Interviewer: The target is a putative Crp/Fnr family transcriptional regulator from Bacteroidales, possibly just one domain of it.

Target sequence: MNFELTKRYFQKYTSFSENEWKTISSYIHFKTIARGEILLQQDHICKSIYLILSGALIYYKITDKGEEATTDFAFEGDWVTDNRSRLSETPAHLNIKAWEDTEVAFIQQKDLEVLFNEVPRMERLGRILVEGAYVKLVQRSVDLQILSAEERYQKLSAEYPQAFLRLPLYHLANYLGIAPKSLSRIRNKK

Starting minibinder: NDSSYSRFLLLILLEELIELFEALIKMYKKFIKKNPDSKEAKYDKKKAKEYKVLKKETKRVYKRRR

Co-folded model of the target and the binder:
């Protein structure tokens, strides 16, 4: 259990007093997700918010042809969840699985609701995380419409250089909205 | 080819945006119920209304692109 690393990630967004942190940490759980293991399966309800302490998770949908289409990914320090499924208690429309052996800290949604009463500053963190997800999603949608594939590649390379070392070409191409052959060409034009 | 890949991803991202607006509205409604007379509740009501508008607009864009 790595409460010190978890505390550092929580405090990137807001400061907590020692008493506040003691309360928050009493609701934190830890688990390991083996490579290939599904963290959230489509049609199941997402019940937790997860923080990656080590490893990698990928978000994906199953196409009509039964293939996995990667839509997003996450590494150390990233928060992972299905916000709609978790907040509305409705079945998820996406899947999340471990790409590497992954260790997470997590809080169950029921405990988050108790925490919001006990530590009101946790609501601020909650707002930051969900509104941050909105901002990123808007930016990706705009980028797909305005930027070239090479520009989107360069932006990803600057923001997540580790992704190119840790993920295969197929997942990166899916994330960028381009054919794998096109990504291969862009990489080779250095 | 790349246009089909990018169109496929864009439609997915627009669907996820619609779902995220639903989540944001739900979150702010829960915060309002918790303390309806607070200064924060006034802010939360305004944000929920804004996200309802954005959700409707995003649904319109999604239908046009589909």
């Amino acid at each position: 259990m790595n409460f010190e690393l978890t505390k550092r990630y929580f405090q990137k967004y807001t400061s907590f007093s020692e008493n506040e942190w003691k309360t928050i940490s009493s609701y934190i759980h830890f688990k390991t997700i083996a490579r290939g293991e599904i963290l959230l399966q489509q049609d199941h309800i997402c019940k937790s918010i997860y923080l990656i302490l080590s490893g990698a998770l990928i978000y994906y949908k199953i196409t009509d042809k039964g293939e996995e289409a990667t839509t997003d990914f996450a590494f150390e320090g990233d928060w992972v969840t299905d916000n709609r499924s978790r907040l509305s208690e409705t079945p998820a429309h996406l899947n999340i699985k471990a790409w590497e052996d992954t260790e997470v800290a997590f809080i169950q949604q029921k405990d988050l609701e108790v925490l919001f009463n006990e530590v009101p500053r946790m609501e601020r963190l909650g707002r930051i995380l969900v509104e941050g997800a909105y901002v990123k999603l808007v930016q990706r949608s705009v980028d797909l419409q305005i930027l070239s594939a090479e520009e989107r590649y360069q932006k990803l390379s600057a923001e997540y250089p580790q992704a190119f070392l840790r993920l295969p070409l197929y997942h990166l191409a899916n994330y960028l909205g381009i054919a794998p052959k096109s990504l291969s060409r862009i990489r080779n034009k250095k | 080819n790349d246009s089909s890949y990018s169109r496929f991803l864009l439609l997915i991202l627009l669907e996820e945006l619609i779902e995220l607006f639903e989540a944001l509205i739900k979150m702010y409604k829960k915060f309002i119920k918790k303390n309806p007379d607070s200064k924060e509740a006034k802010y939360d009501k305004k944000k929920a209304k804004e996200y309802k508008v954005l959700k409707k607009e995003t649904k319109r864009v999604y239908k046009r692109r589909r």

Designer: All structures and effects here are computed predictions, so real binding may differ.

Interviewer: What happens with tryptophan in place of the binder's Tyr5, in helix 1, and asparagine in place of Tyr51, in helix 2?

Designer: The predicted effect is negative, so the starting design remains the parent sequence, the best so far. Trp5 lies against the target's Ile178, Ala179 and Pro180, as tyrosine does. Asn51, however, gives up tyrosine's hydrogen bond to target Glu131 and its packing on Tyr134, which may be the costlier change.

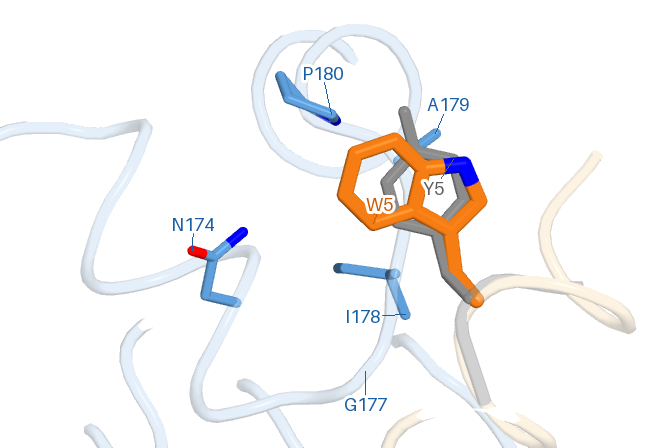
Tryptophan in place of Tyr5 near target Ile178, Ala179 and Pro180, with the old side chain gray, the new one orange and target residues blue. Throughout, dashed lines are the polar contacts of just the one model drawn; the text counts only contacts that most of the models share.

Interviewer: And histidine in place of Asn35, in the loop, with glycine in place of Lys47, in helix 2?

Designer: This pair is predicted to boost binding and becomes the parent sequence. His35 grazes the target's Glu123, where asparagine has no lasting contact, while Gly47 loses lysine's faint touch on target Glu131. Such small differences don't explain the gain.

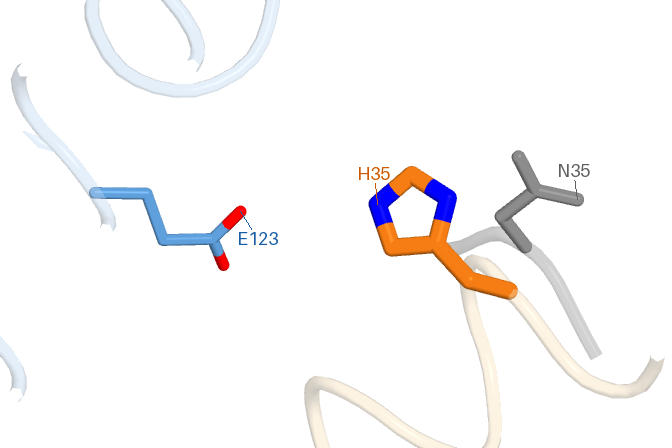
Histidine in place of Asn35, with target Glu123.

Interviewer: What about aspartate in place of Ile12 and threonine in place of Leu13, both in helix 1?

Designer: The predicted effect is strongly negative. Asp12 forms a salt bridge with the target's Lys61 but loses isoleucine's packing on Thr71. Thr13 touches target Leu137 and Ser141, without reaching Arg140 as leucine does. A new charge pair probably cannot repay the loss of two larger hydrophobic side chains.

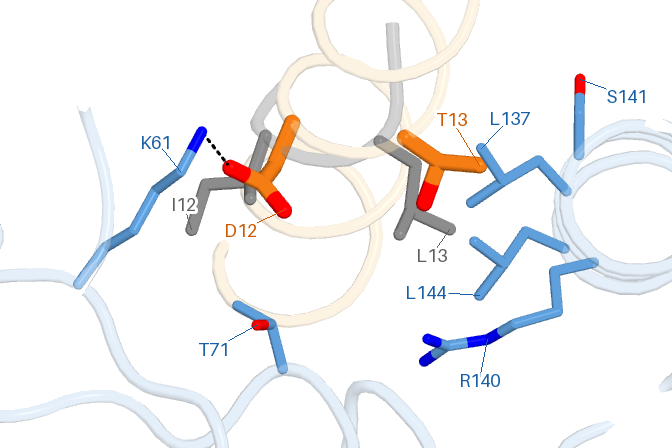
Aspartate in place of Ile12 and threonine in place of Leu13, near target Lys61, Thr71, Leu137 and Arg140.

Interviewer: Suppose helix 1 has arginine in place of Glu19 and lysine in place of Tyr28?

Designer: That is predicted to diminish binding sharply. Glu19 pairs with the target's Arg84, whereas Arg19 puts positive charge near both Arg84 and Lys61. Tyr28 rests on target Arg127 and hydrogen-bonds to Glu131; Lys28 pairs with Glu131 but sits close to the like-charged Arg127. Repulsion at either site could be responsible.

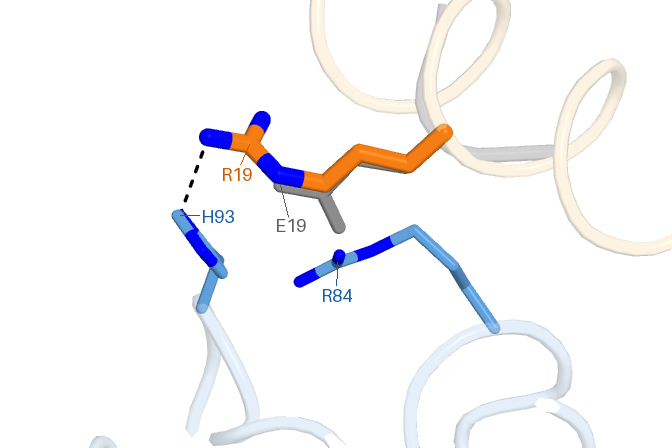
Arginine in place of Glu19, with target Arg84 and His93.

Interviewer: How does isoleucine in place of Ser6, early in helix 1, fare with methionine in place of Tyr51?

Designer: The predicted effect is neutral, and the parent sequence stays. Position 6 trades a backbone hydrogen bond with the target's Gly177 for packing on Leu144. Met51 only brushes target Tyr134, so a ring at 51 seems dispensable, unless the isoleucine compensates.

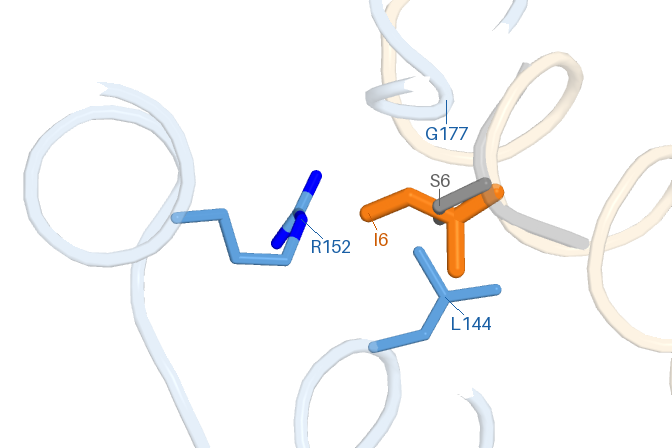
Isoleucine in place of Ser6, near target Leu144 and Gly177.

Interviewer: And threonine in place of Phe8 with glutamine in place of Leu17, both in helix 1?

Designer: Predicted binding is essentially unchanged. Thr8 loses the ring's contacts with the target's Thr63 and Ala69. Gln17 keeps target Leu137, lets go of Tyr134 and Val138, and hydrogen-bonds to Ser141. That bond may offset some lost packing, or these hydrophobic contacts may matter little.

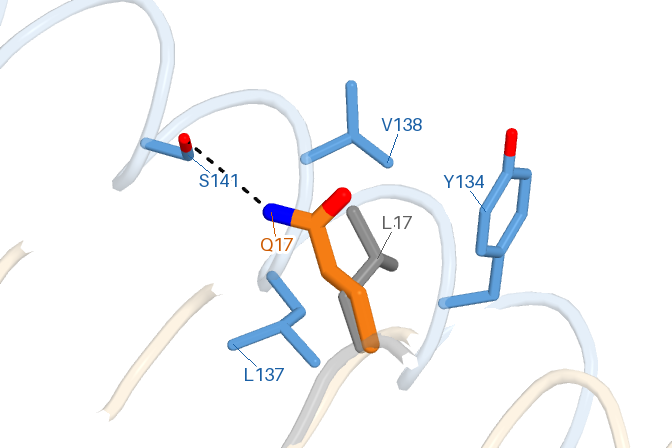
Glutamine in place of Leu17, with target Tyr134, Leu137, Val138 and Ser141.

Interviewer: What comes of tryptophan in place of Phe21, midway along helix 1, and arginine in place of Tyr28?

Designer: A large negative effect is predicted. Trp21 meets the target's Tyr134 as phenylalanine does. Arg28 behaves like the earlier lysine, pairing with target Glu131 while bringing positive charge next to Arg127. Neither mutant isolates position 28, but together they suggest it suits an uncharged ring better than a cation.

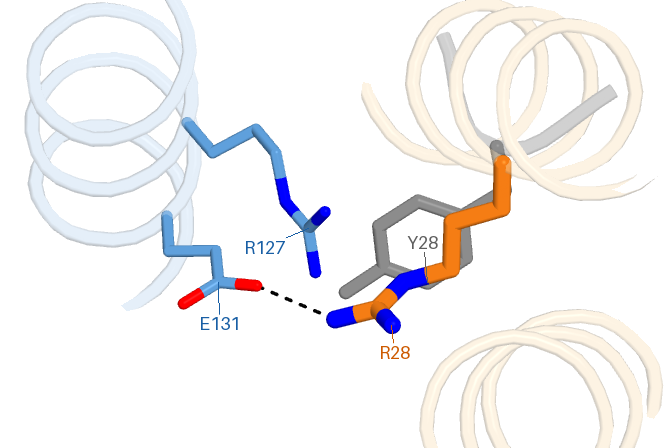
Arginine in place of Tyr28, with target Arg127 and Glu131.

Interviewer: Take three substitutions in helix 1: aspartate in place of Glu19, methionine in place of Leu20 and valine in place of Lys26.

Designer: Their predicted effect is positive, making this mutant the parent sequence. Asp19 keeps the salt bridge to the target's Arg84 and the hydrogen bond to His93, and no longer sits near the negative Asp82, which may ease repulsion. Flexible Met20 fits against target Asn83, Ala133 and Tyr134, much as leucine does. Val26 retains the contact with target Leu87, whose backbone now accepts a hydrogen bond from the binder's Lys30. No single substitution can take the credit.

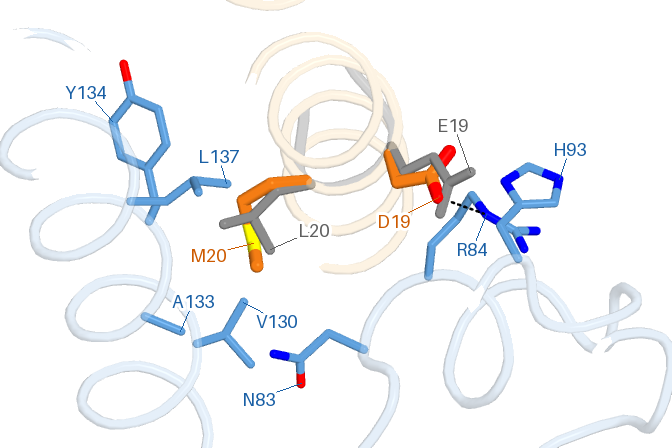
Aspartate in place of Glu19 and methionine in place of Leu20, near target Asn83, Arg84, His93 and Tyr134.

Interviewer: What about glutamine in place of Phe21, leucine in place of Ala23 and methionine in place of Leu24, along the same helix?

Designer: These are predicted to diminish binding. Gln21 adds a hydrogen bond to the target's Tyr134, but Leu23 exchanges alanine's contact with Arg84 for Leu87. Met24 keeps only target Glu131, losing Val130 and Tyr134, and the binder's Asp19 parts from His93. The close fit of this stretch seems disturbed.

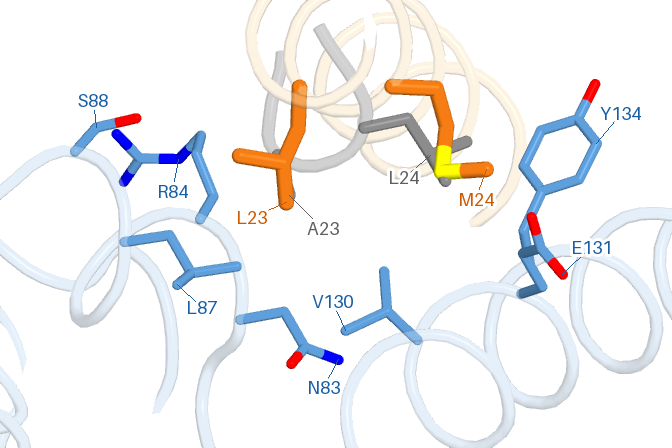
Leucine in place of Ala23 and methionine in place of Leu24, near target Arg84, Leu87, Val130 and Tyr134.

Interviewer: And tyrosine in place of Met20 with serine in place of Val26?

Designer: The predicted effect is negative, despite new hydrogen bonds from Tyr20 to the target's Asn83 and from Ser26 to Ser88. Tyrosine keeps methionine's neighbors and adds target Leu137, but serine loses the packing on Leu87. Lysine and valine both supply that packing, so its absence may matter.

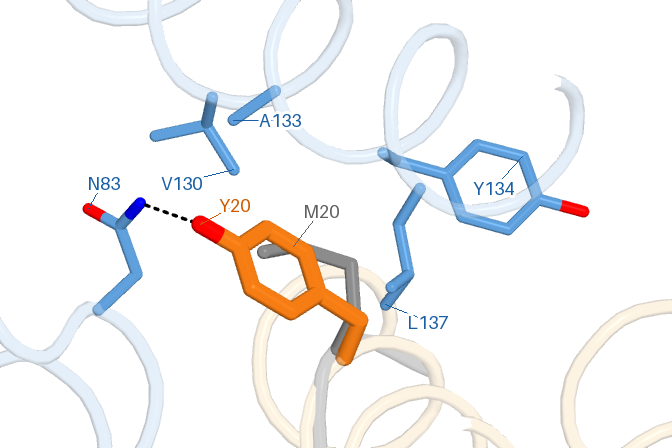
Tyrosine in place of Met20, with target Asn83, Ala133, Tyr134 and Leu137.

Interviewer: How about methionine in place of Phe31 and arginine in place of Lys34, late in helix 1, plus phenylalanine in place of Tyr51?

Designer: No appreciable change is predicted, so none is carried forward. Met31 adds the target's Arg127 to the existing contact with Glu123. Arg34 keeps lysine's salt bridge to target Glu123 and adds one to Glu113, but drops the hydrogen bond to Asn117. Phe51 still lies on target Tyr134, suggesting the hydroxyl is unnecessary here.

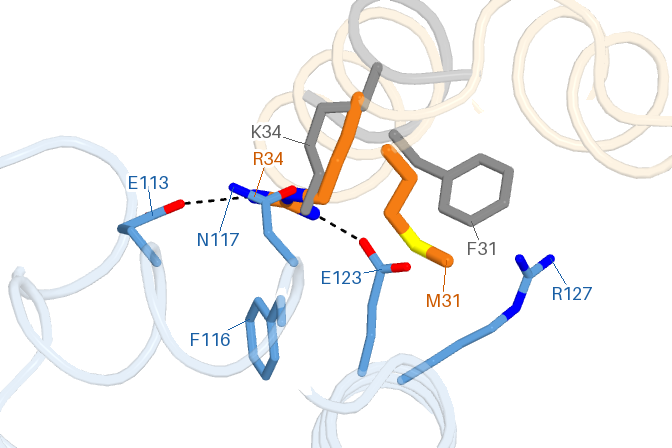
Methionine in place of Phe31 and arginine in place of Lys34, near target Glu113, Glu123 and Arg127.

Interviewer: What if helix 1 has glutamate in place of Asp19, lysine in place of Glu22 and leucine in place of Phe31?

Designer: The combination is predicted to diminish binding. Glu19 keeps aspartate's bonds to the target's Arg84 and His93, and Leu31 adds Arg127, as methionine does. Lys22 touches target Arg84 like the glutamate it replaces. Reversing the charge beside an arginine might hurt, but the contacts show no clear cause.

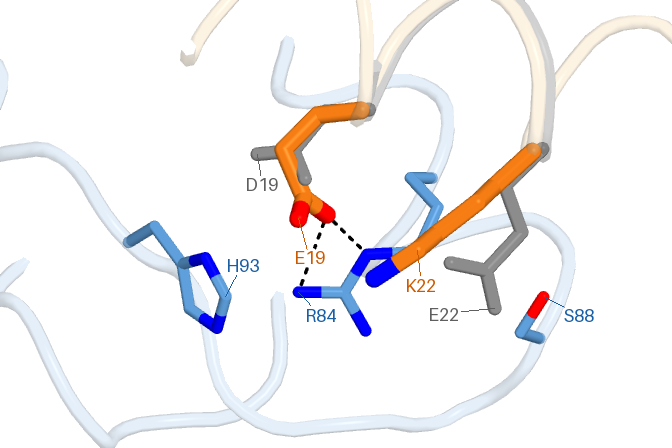
Glutamate in place of Asp19 and lysine in place of Glu22, near target Arg84 and His93.

Interviewer: And leucine in place of Asp2, at the start of helix 1, with arginine in place of Lys34?

Designer: The predicted effect is negligible. Asp2 touches the target's Ile178 and hydrogen-bonds to Ser182 and the Ala179 backbone, while Leu2 merely skims Leu144 and Gln145. Arg34 preserves the salt bridge to target Glu123. Aspartate's bonds appear to be optional.

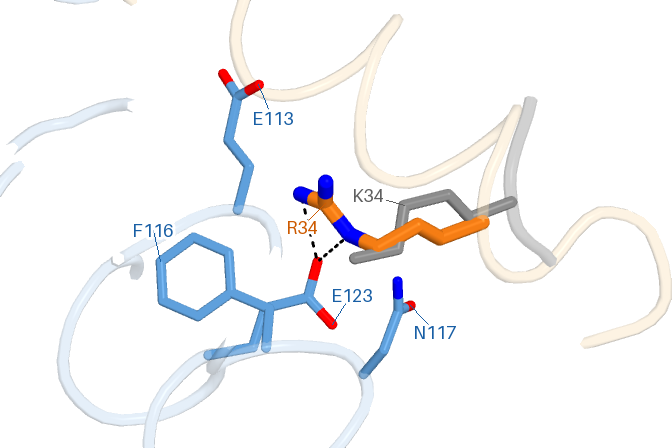
Arginine in place of Lys34, with target Glu113, Phe116, Asn117 and Glu123.

Interviewer: What about glutamate in place of Tyr5 and serine in place of Glu15, also in helix 1?

Designer: Predicted binding stays about level. Glu5 still touches the target's Ile178 and Ala179, though not Pro180, and Ser15 gives up a salt bridge to Lys61. The binder's Asp2 also loses its contacts, again suggesting that the tip of the helix contributes little.

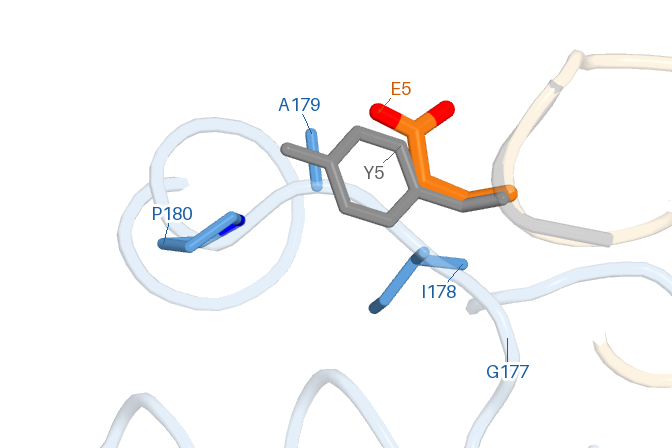
Glutamate in place of Tyr5, near target Ile178, Ala179 and Pro180.

Interviewer: How does the mutant with alanine in place of Asp2 and glycine in place of Leu24 compare?

Designer: Its predicted effect is negative. Ala2 makes no stable contact, but losing aspartate's bonds is tolerated in other mutants. That points toward Gly24, which only grazes the target's Val130, whereas leucine nestles against Val130, Glu131 and Tyr134. Glycine also tends to destabilize helices.

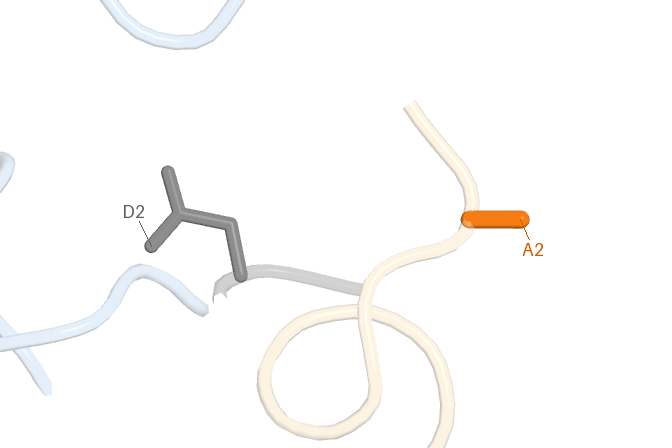
Alanine in place of Asp2, with the old binder overlaid on the new pose and no target residue near enough to draw.

Interviewer: And glutamine in place of Leu9, tyrosine in place of Leu24 and glycine in place of Lys34, all in helix 1?

Designer: Together they are predicted to diminish binding greatly. Gln9 hydrogen-bonds to the target's backbone at Thr70 and Asn174 but leaves the hydrophobic Leu144. Tyr24 retains only target Val130, and Gly34 loses lysine's bonds to Asn117 and Glu123. Any of the three could contribute.

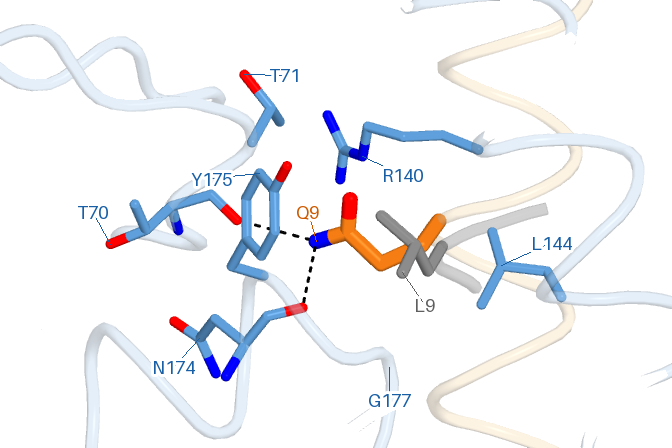
Glutamine in place of Leu9, near target Thr70, Leu144, Asn174 and Gly177.

Interviewer: What about methionine in place of Leu9 and isoleucine in place of Leu17?

Designer: The predicted effect is neutral. Met9 stays on the target's Leu144 while losing Gly177, and Ile17 holds Leu137 and Val138 while losing Tyr134. Both remain hydrophobic, which probably preserves enough packing.

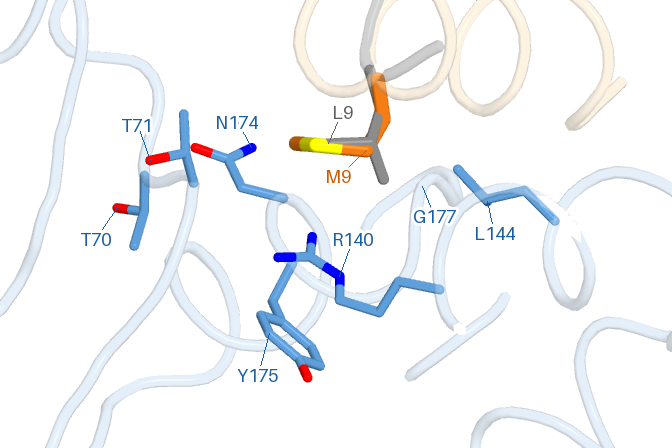
Methionine in place of Leu9, near target Leu144 and Gly177.

Interviewer: Which design comes out best overall?

Designer: The current parent sequence, which carries Asp19, Met20, Val26, His35 and Gly47. It is predicted to bind far better than the starting design, and its modelled interface is confident.

Its sequence is: NDSSYSRFLLLILLEELIDMFEALIVMYKKFIKKHPDSKEAKYDKKGAKEYKVLKKETKRVYKRRR

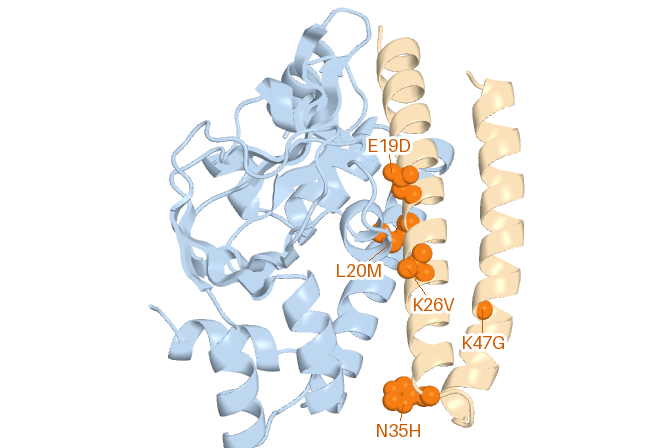
The final complex, with the target pale blue, the binder pale orange and side chains that differ from the start as orange spheres.

Interviewer: So what does this target want from a binder?

Designer: Because the substitutions come in groups, preferences at single positions are inferences. The predictions favor one long helix with hydrophobic side chains at 9, 12 and 13, facing the target's Leu144, Thr71 and Arg140. They favor methionine or leucine at 20 and leucine at 24, against target Tyr134, with a small residue at 23 and packing from 26 onto Leu87.

Position 19 seems to need an acid for the target's Arg84, position 28 an uncharged ring such as tyrosine for Arg127 and Glu131, and position 34 lysine or arginine for Glu123. Binder positions 2, 5, 6, 8, 15 and 17 look more forgiving.

The predictions argue against positive charge beside the target's Arg84 or Arg127, against replacing Leu24, and against giving up hydrophobic packing at 9, 12, 13 or 26 for a new polar bond.